This site asks a binder to cover a long stretch of hydrophobic helical surface interspersed with positively charged lysines and arginines, whose side chains offer both a nonpolar stem and a charged tip. The target is a conserved domain protein from Streptococcus, possibly a single domain of it.

Target sequence: MRLFLLLLGITAIKWLSNKKIKLWKSLYYTNKIRRFAYTTSEKPLNIGQEKIPYSVADKRLANRSLLSLTVECEEDKIITSIKLPANHKAMKMVKELLPDIKNHLTELDPAYSFNDFTLESYRVYQAIGTRTK

The starting design is a 92-residue minibinder with two helices joined by a loop.

Starting sequence: SEELARLQRELAALFARALALFREIEALQERRAGMGDGEEEGPGANLSPEEIMEAEQRFTKRFFRELNPVLARYDAKLKRFFEVLAEEEAAA

Computed backbone of the complex, before any changes:
């Protein structure tokens, strides 16, 4: 009786603590990657932005899409997701940032190797990080 | 015993409160995932990206400020529950 109740309570507190740690990490990386992406979008790259004239409205849609960046830390992988805008010009602006965003993810957590962003569902792109060793 | 029953109710309430806090932050992550639809109407449509990111940081900070004491109280109450249980079993 007593041993069972103790094991149940210990399991509950360990589960809660592990969930807290994973959520903290997920939110921390999400905040970091969003800040990076938004800052990078405010400083257009000479290679990409010079070829595409864009309006304030297109840039606003692109920036809103960048705020959909989410990082979820799981036991053995890190999943980064973004939903691209339906607007063609805004979508192209966000797509041009995806390689920089992926490279920055590796800087945030060098223990993980991230693949390129790929389409996973309607306008949702993901880069999945797996532990390298 | 009356003390064990009280401690059990307090543990259940703290666990439920922790779960409610986790649900709030999971809802935040779901809203973040939905922003890519180019929301042009509705609440927050006029907020700048900086204002949105600042509001989310304040929410996250408040979440952990609320969660950490809940978990600490759960751990302390659990230890007290076991102490009382052992005392009552020894007395029986």
């Amino acid at each position: 009786m007593r041993l069972f109740l103790l094991l149940l309570g210990i399991t509950a507190i360990k589960w809660l603590s592990n969930k807290k740690i994973k959520l903290w990490k997920s939110l921390y990386y999400t905040n970091k990657i969003r800040r990076f992406a938004y800052t990078t979008s405010e400083k257009p790259l000479n290679i990409g932005q010079e070829k595409i004239p864009y309006s304030v409205a297109d840039k606003r849609l692109a920036n809103r899409s960048l705020l959909s960046l989410t990082v979820e830390c799981e036991e053995d992988k890190i999943i980064t997701s973004i939903k691209l805008p339906a607007n063609h010009k805004a979508m192209k602006m966000v797509k041009e940032l995806l390689p920089d965003i992926k490279n920055h993810l590796t800087e945030l957590d060098p223990a993980y190797s991230f693949n390129d962003f790929t389409l996973e569902s309607y306008r949702v792109y993901q880069a999945i990080g797996t532990r390298t060793k | 015993s009356e003390e064990l029953a009280r401690l059990q109710r307090e543990l259940a309430a703290l666990f439920a409160r922790a779960l409610a806090l986790f649900r709030e932050i999971e809802a935040l992550q779901e809203r973040r995932a939905g922003m890519g639809d180019g929301e042009e109407e509705g609440p927050g449509a006029n907020l700048s990206p900086e204002e949105i990111m600042e509001a989310e940081q304040r929410f996250t900070k408040r979440f952990f400020r609320e969660l950490n004491p809940v978990l600490a109280r759960y751990d302390a109450k659990l230890k007290r529950f076991f102490e009382v249980l052992a005392e009552e079993e020894a007395a029986a």

All structures and binding effects described here are computational estimates that only experiments could confirm. Each round makes one substitution in the template, the best design so far, and is compared with it.

## Round 1: Gln29

Leucine in place of Gln29, in the binder's first helix, scores level with the template. Both side chains rest against target Leu27, which suggests that glutamine's nonpolar stem already supplies what this contact needs. Glutamine stays.

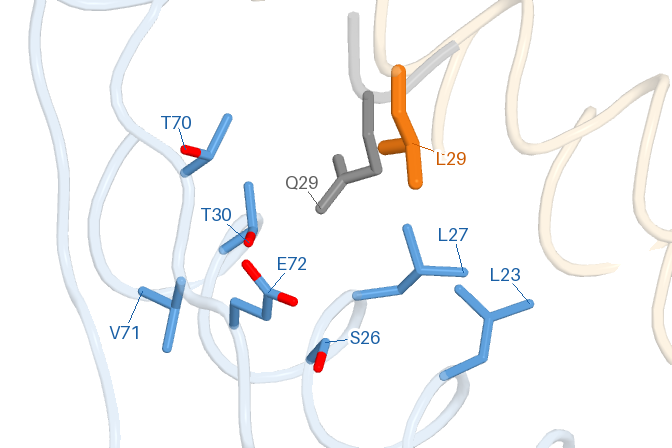
Leucine (orange) in place of Gln29 (gray), with target residues including Leu27 and Thr30 in blue. Throughout, dashed lines are the polar contacts of just the one model drawn; the description keeps to bonds found in a majority of the models.

## Round 2: Phe22

With aspartate in place of Phe22 in the first helix, the design is expected to be a far weaker binder. The phenylalanine ring lies among target Leu16, Lys19, Lys20 and Leu23. In a shifted pose, aspartate instead meets target Leu27 and forms a salt bridge with Arg34, while other first-helix contacts with target Trp15, Leu16 and Leu23 disappear. The new charge pair apparently cannot repay the lost hydrophobic packing, and phenylalanine is kept.

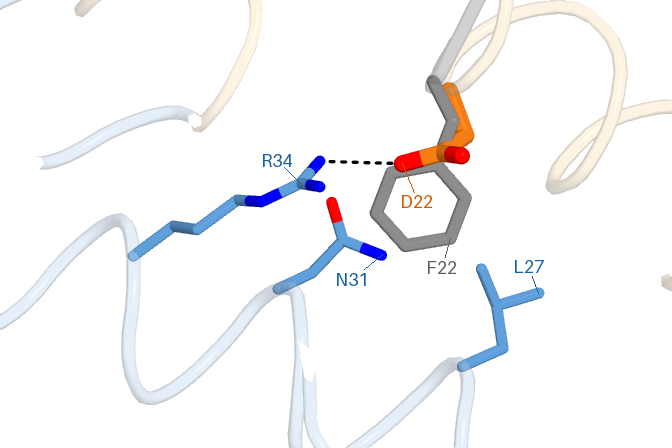
Aspartate in place of Phe22 near target Leu27, Asn31 and Arg34, with the old binder laid onto the new pose.

## Round 3: Ala33

Leucine in place of Ala33, also in the first helix, is computed to be neutral. Alanine only grazes target Ser68 and Thr70, whereas leucine reaches Ser81 and Ile82. The added packing brings no evident benefit and is not carried forward.

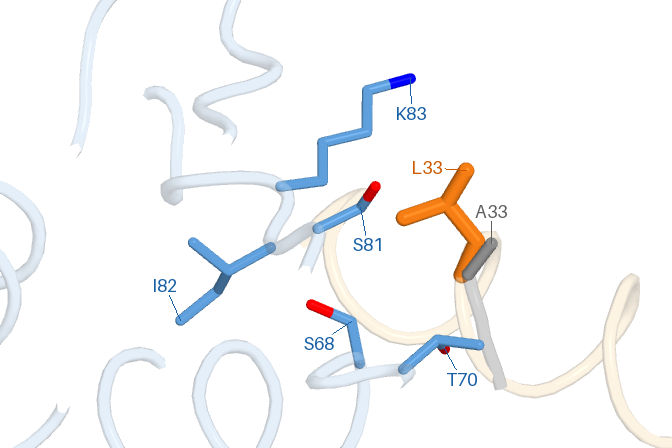
Leucine in place of Ala33, with target Ser68, Thr70, Ser81, Ile82 and Lys83.

## Round 4: Ile25

Threonine in place of Ile25 scores below the template. From the first helix, isoleucine touches target Leu23 and Leu27; threonine holds no lasting contact, and the binder sits differently. A shorter, more polar side chain probably suits these leucines poorly, and isoleucine remains.

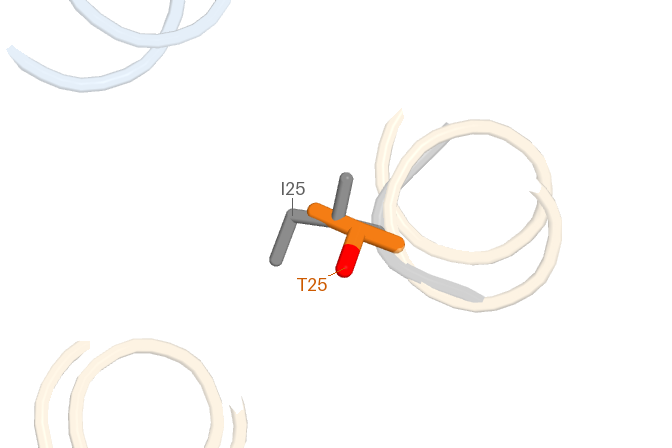
Threonine in place of Ile25, with the old binder overlaid on the new pose and no target residue near enough to draw.

## Round 5: Ile52

In the second helix, glutamine in place of Ile52 is computed to be unfavorable. Isoleucine sits against target Leu67, but glutamine merely brushes target Arg60 in an altered pose. The hydrophobic contact may help position this end of the binder. The template is unchanged.

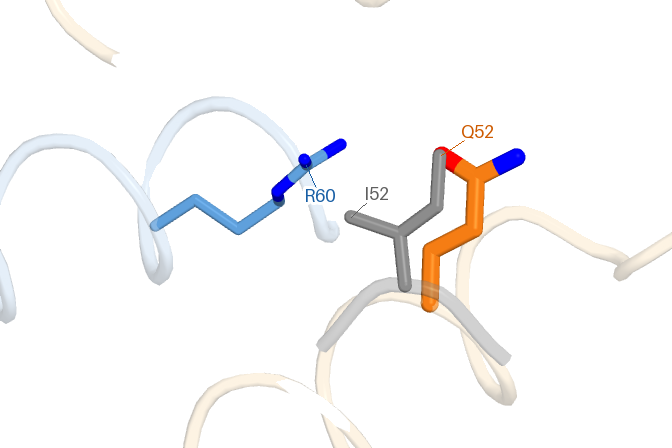
Glutamine in place of Ile52 near target Arg60, with the old binder superimposed on the new pose.

## Round 6: Tyr74

Tryptophan in place of Tyr74, further along the second helix, is expected to give a weaker binder. It keeps tyrosine's contact with target Ile13 and adds Ala12, so the contacts alone do not explain the decline. The larger ring may fit less comfortably, and it is not adopted.

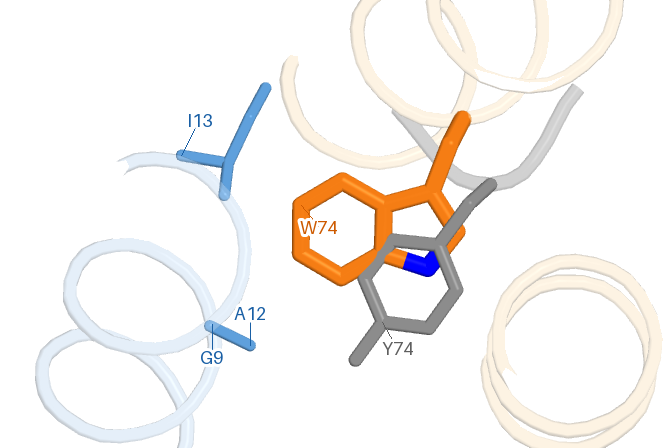
Tryptophan in place of Tyr74, with target Gly9, Ala12 and Ile13.

## Round 7: Ala33

Serine in place of Ala33 scores about the same as the template. Like alanine, it skims target Ser68 and Thr70, and it also lightly touches Lys83. Its hydroxyl seems to find no firm partner, and alanine stays.

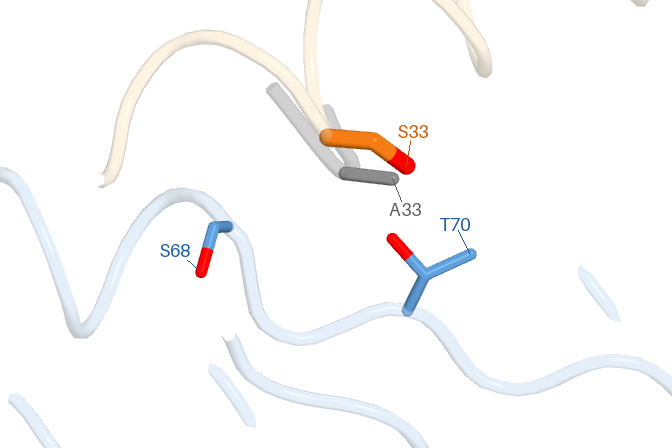
Serine in place of Ala33, beside target Ser68 and Thr70.

## Round 8: Phe82

With alanine in place of Phe82, late in the second helix, the design is expected to be a stronger binder and becomes the template. Alanine still touches target Leu6, as the ring does. Elsewhere, binder Leu4, Phe15 and Ala18 gain contacts with target Arg2, Ala12 and Leu16, respectively. Binder Glu89 loses its salt bridge to target Arg2, and binder Arg32 leaves target Thr30. Removing bulk may let the helices settle more closely against the target.

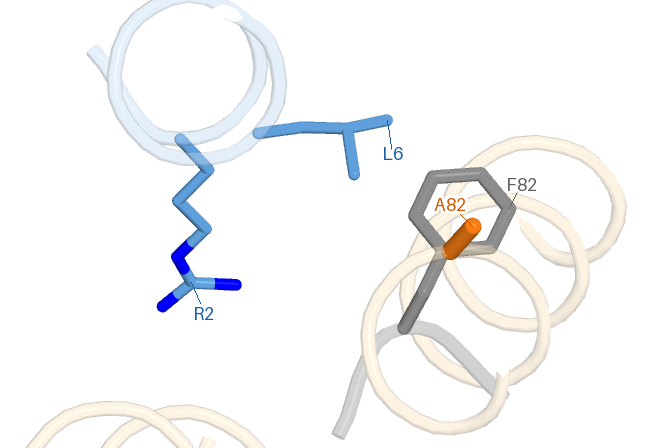
Alanine in place of Phe82, with target Arg2 and Leu6.

## Round 9: Leu47

In the binder's loop, glutamate in place of Leu47 is computed to make little difference. Leucine has only a glancing contact with target Arg64, and glutamate forms no steady one despite its complementary charge. Leucine is retained.

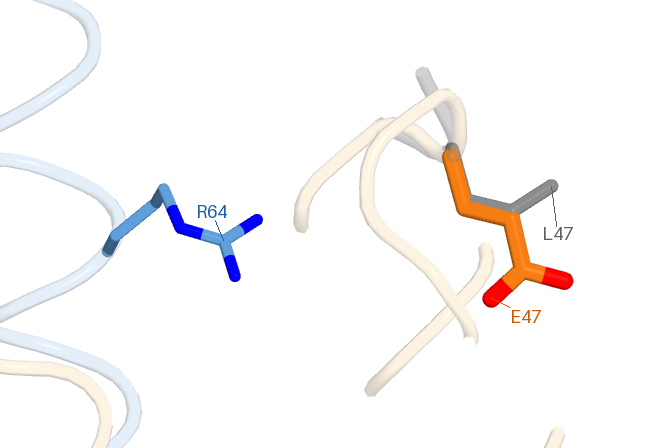
Glutamate in place of Leu47, near target Arg64.

## Round 10: Leu4

Phenylalanine in place of Leu4, early in the first helix, scores on a par with the template. Either residue leans on target Arg2, which binder Phe81 now touches too. Extra packing at this end appears to add little, and the template stands.

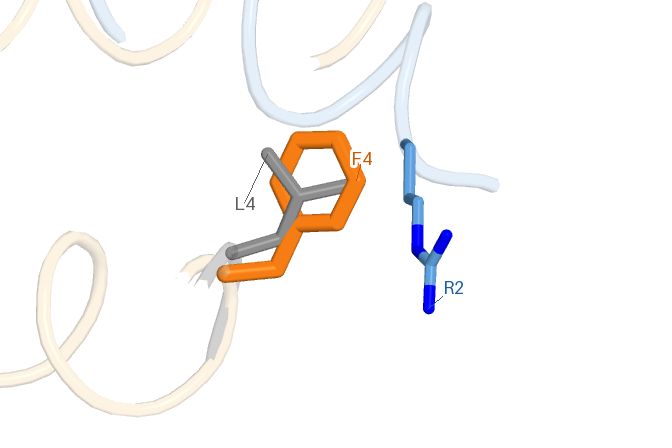
Phenylalanine in place of Leu4, beside target Arg2.

## Round 11: Gly44

Glutamate in place of Gly44, in the loop, scores above the template. Glycine has no persistent target contact, while glutamate makes a backbone hydrogen bond to target Arg64, and binder Pro49 gains a contact with target Asn63. Replacing flexible glycine may steady the loop, and negative charge may suit the basic surroundings, although Glu44 itself shows no salt bridge. It joins Ala82 in the template.

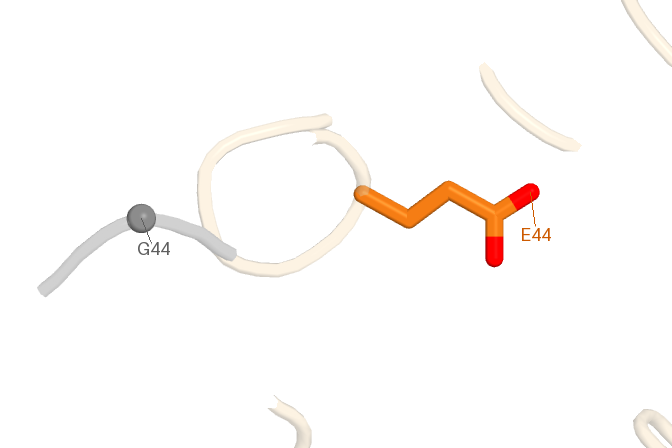
Glutamate in place of Gly44, with the old binder laid onto the new pose and no target residue close enough to draw.

## Round 12: Leu67

Methionine in place of the binder's Leu67, in the second helix, leaves predicted binding about the same. Both lie against target Lys20, probably serving equally well as nonpolar cover for its stem. Leucine stays.

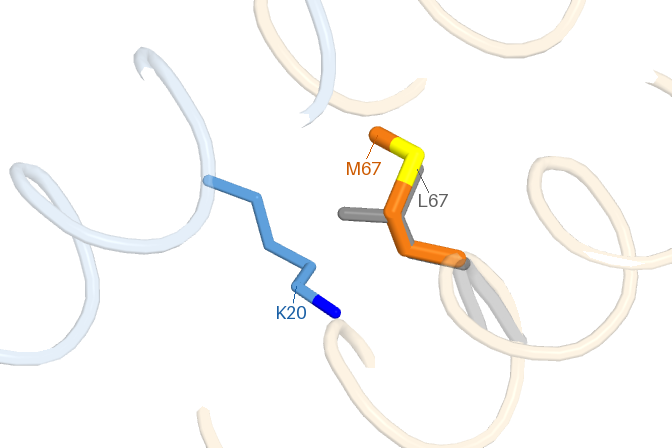
Methionine in place of binder Leu67, beside target Lys20.

## Round 13: Asn68

Aspartate in place of Asn68, the next binder residue, is computed to be neutral. A hydrogen bond to target Lys20 becomes a salt bridge, whose benefit may be offset by the cost of stripping water from the charges. Asparagine is kept.

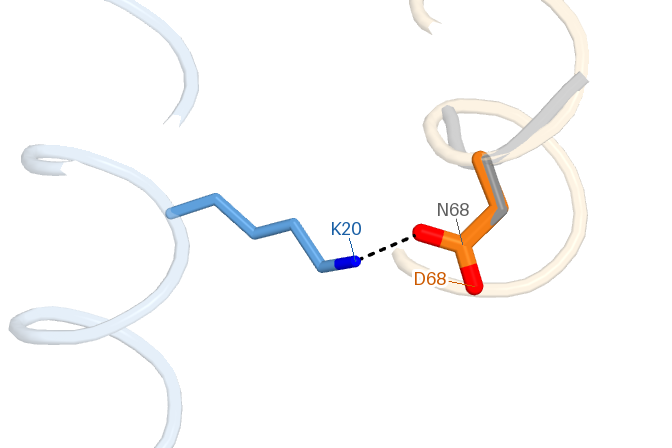
Aspartate in place of Asn68, with target Lys20.

## Round 14: Phe22

Arginine in place of Phe22 is computed to be unfavorable. Of the ring's target partners, Leu16, Lys19, Lys20 and Leu23, arginine keeps only Lys19, bringing like charges together. Binder Glu26 also loses its salt bridge to that lysine. Since aspartate fares poorly too, lost hydrophobic packing is the likely common cause, and phenylalanine remains.

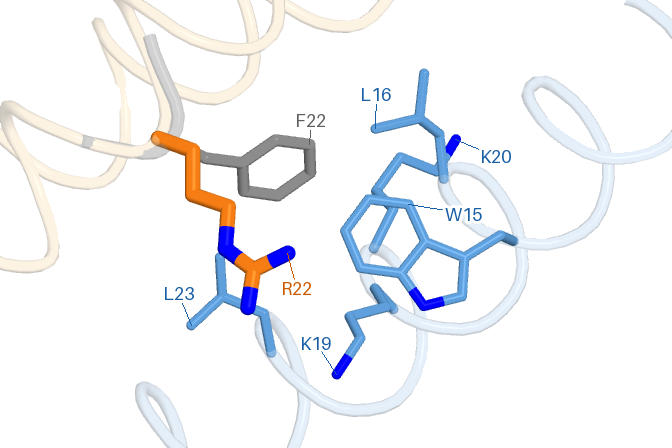
Arginine in place of Phe22, with target Trp15, Leu16, Lys19, Lys20 and Leu23.

## Round 15: Leu47

Tryptophan in place of Leu47 scores level with the template and is not adopted. In the current template, this loop position makes a backbone hydrogen bond to target Arg64, which tryptophan preserves. Together with the glutamate result, this suggests that the side chain matters little.

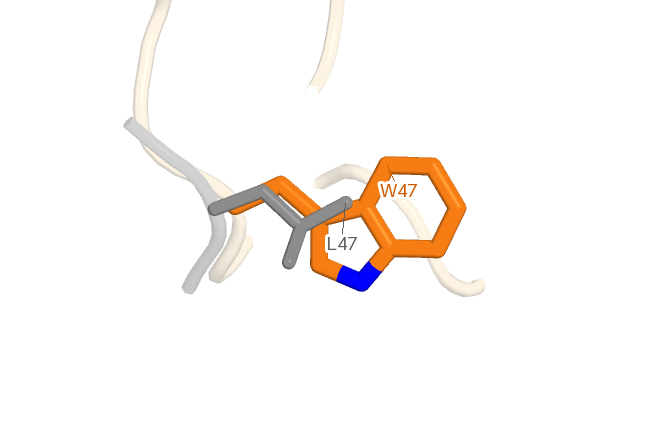
Tryptophan in place of Leu47, with no target residue near enough to show.

## Round 16: Tyr74

With phenylalanine in place of Tyr74, the design is expected to bind about equally well. Both rings lie over target Gly9 and Ile13, so the hydroxyl looks dispensable, and tryptophan's earlier penalty may reflect size or shape. Tyrosine stays.

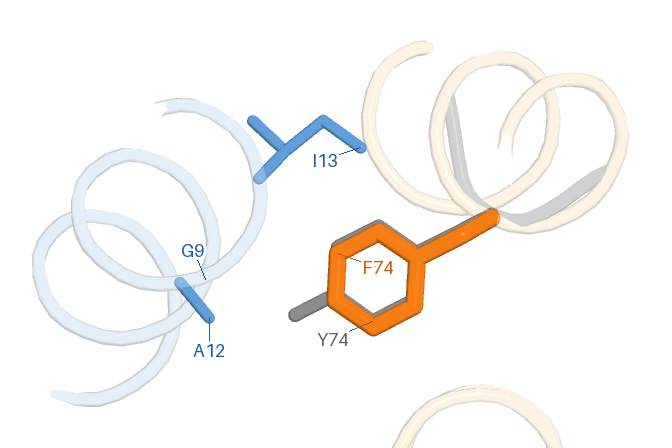
Phenylalanine in place of Tyr74, with target Gly9, Ala12 and Ile13.

## Round 17: Leu85

Near the end of the second helix, tyrosine in place of Leu85 is computed to have little effect. Leucine touches target Arg2, Leu3 and Leu6. Tyrosine gives up Leu6, as does binder Leu78, so this end seems to tolerate some rearrangement. Leucine is retained.

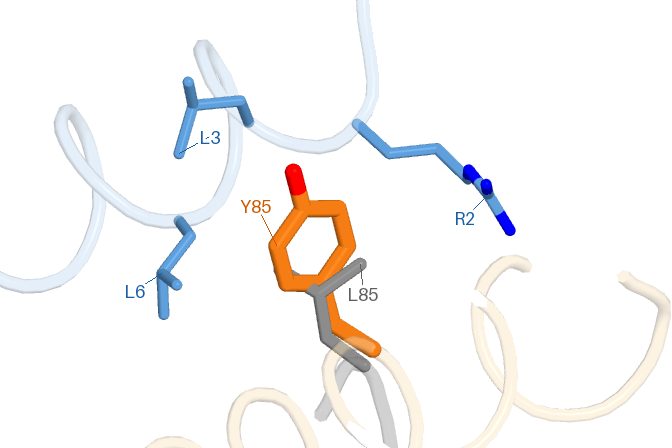
Tyrosine in place of Leu85, with target Arg2, Leu3 and Leu6.

## What the predictions favor

The best design carries alanine in place of Phe82 and glutamate in place of Gly44. It scores far above the starting design, and its interface is predicted with confidence.

Final sequence: SEELARLQRELAALFARALALFREIEALQERRAGMGDGEEEGPEANLSPEEIMEAEQRFTKRFFRELNPVLARYDAKLKRFAEVLAEEEAAA

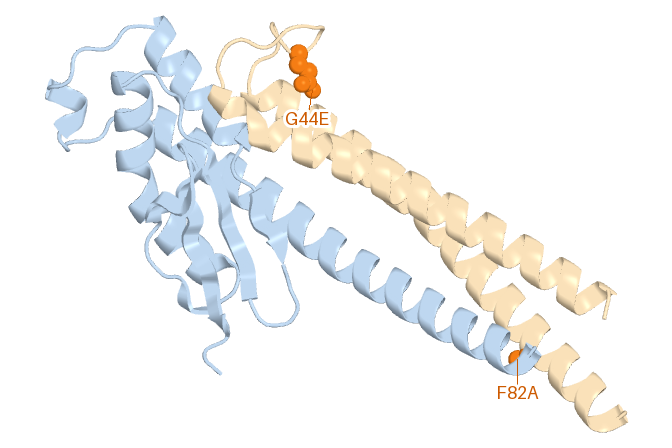
The final complex, with the target pale blue, the binder pale orange and the substituted Glu44 and Ala82 side chains as orange spheres.

The predictions favor hydrophobic side chains where the binder meets the target's leucines: Phe22 against target Leu16 and Leu23, Ile25 against target Leu27, and Ile52 against target Leu67. Along the target's N-terminal helical stretch, size appears to matter, with a single aromatic ring preferred at binder position 74 and small alanine at 82. In the loop, glutamate is favored over glycine at position 44.

The final model also pairs binder Glu26, Asp37, Glu40 and Glu56 with target lysines and arginines, though no round substitutes these acids. Binder positions 4, 29, 33, 47, 67, 68 and 85 accept the alternatives tried without gain, so an added contact or salt bridge does not guarantee improvement. The predictions argue against charge of either sign at position 22, polar replacements at 25 and 52, tryptophan at 74 and a bulky ring at 82.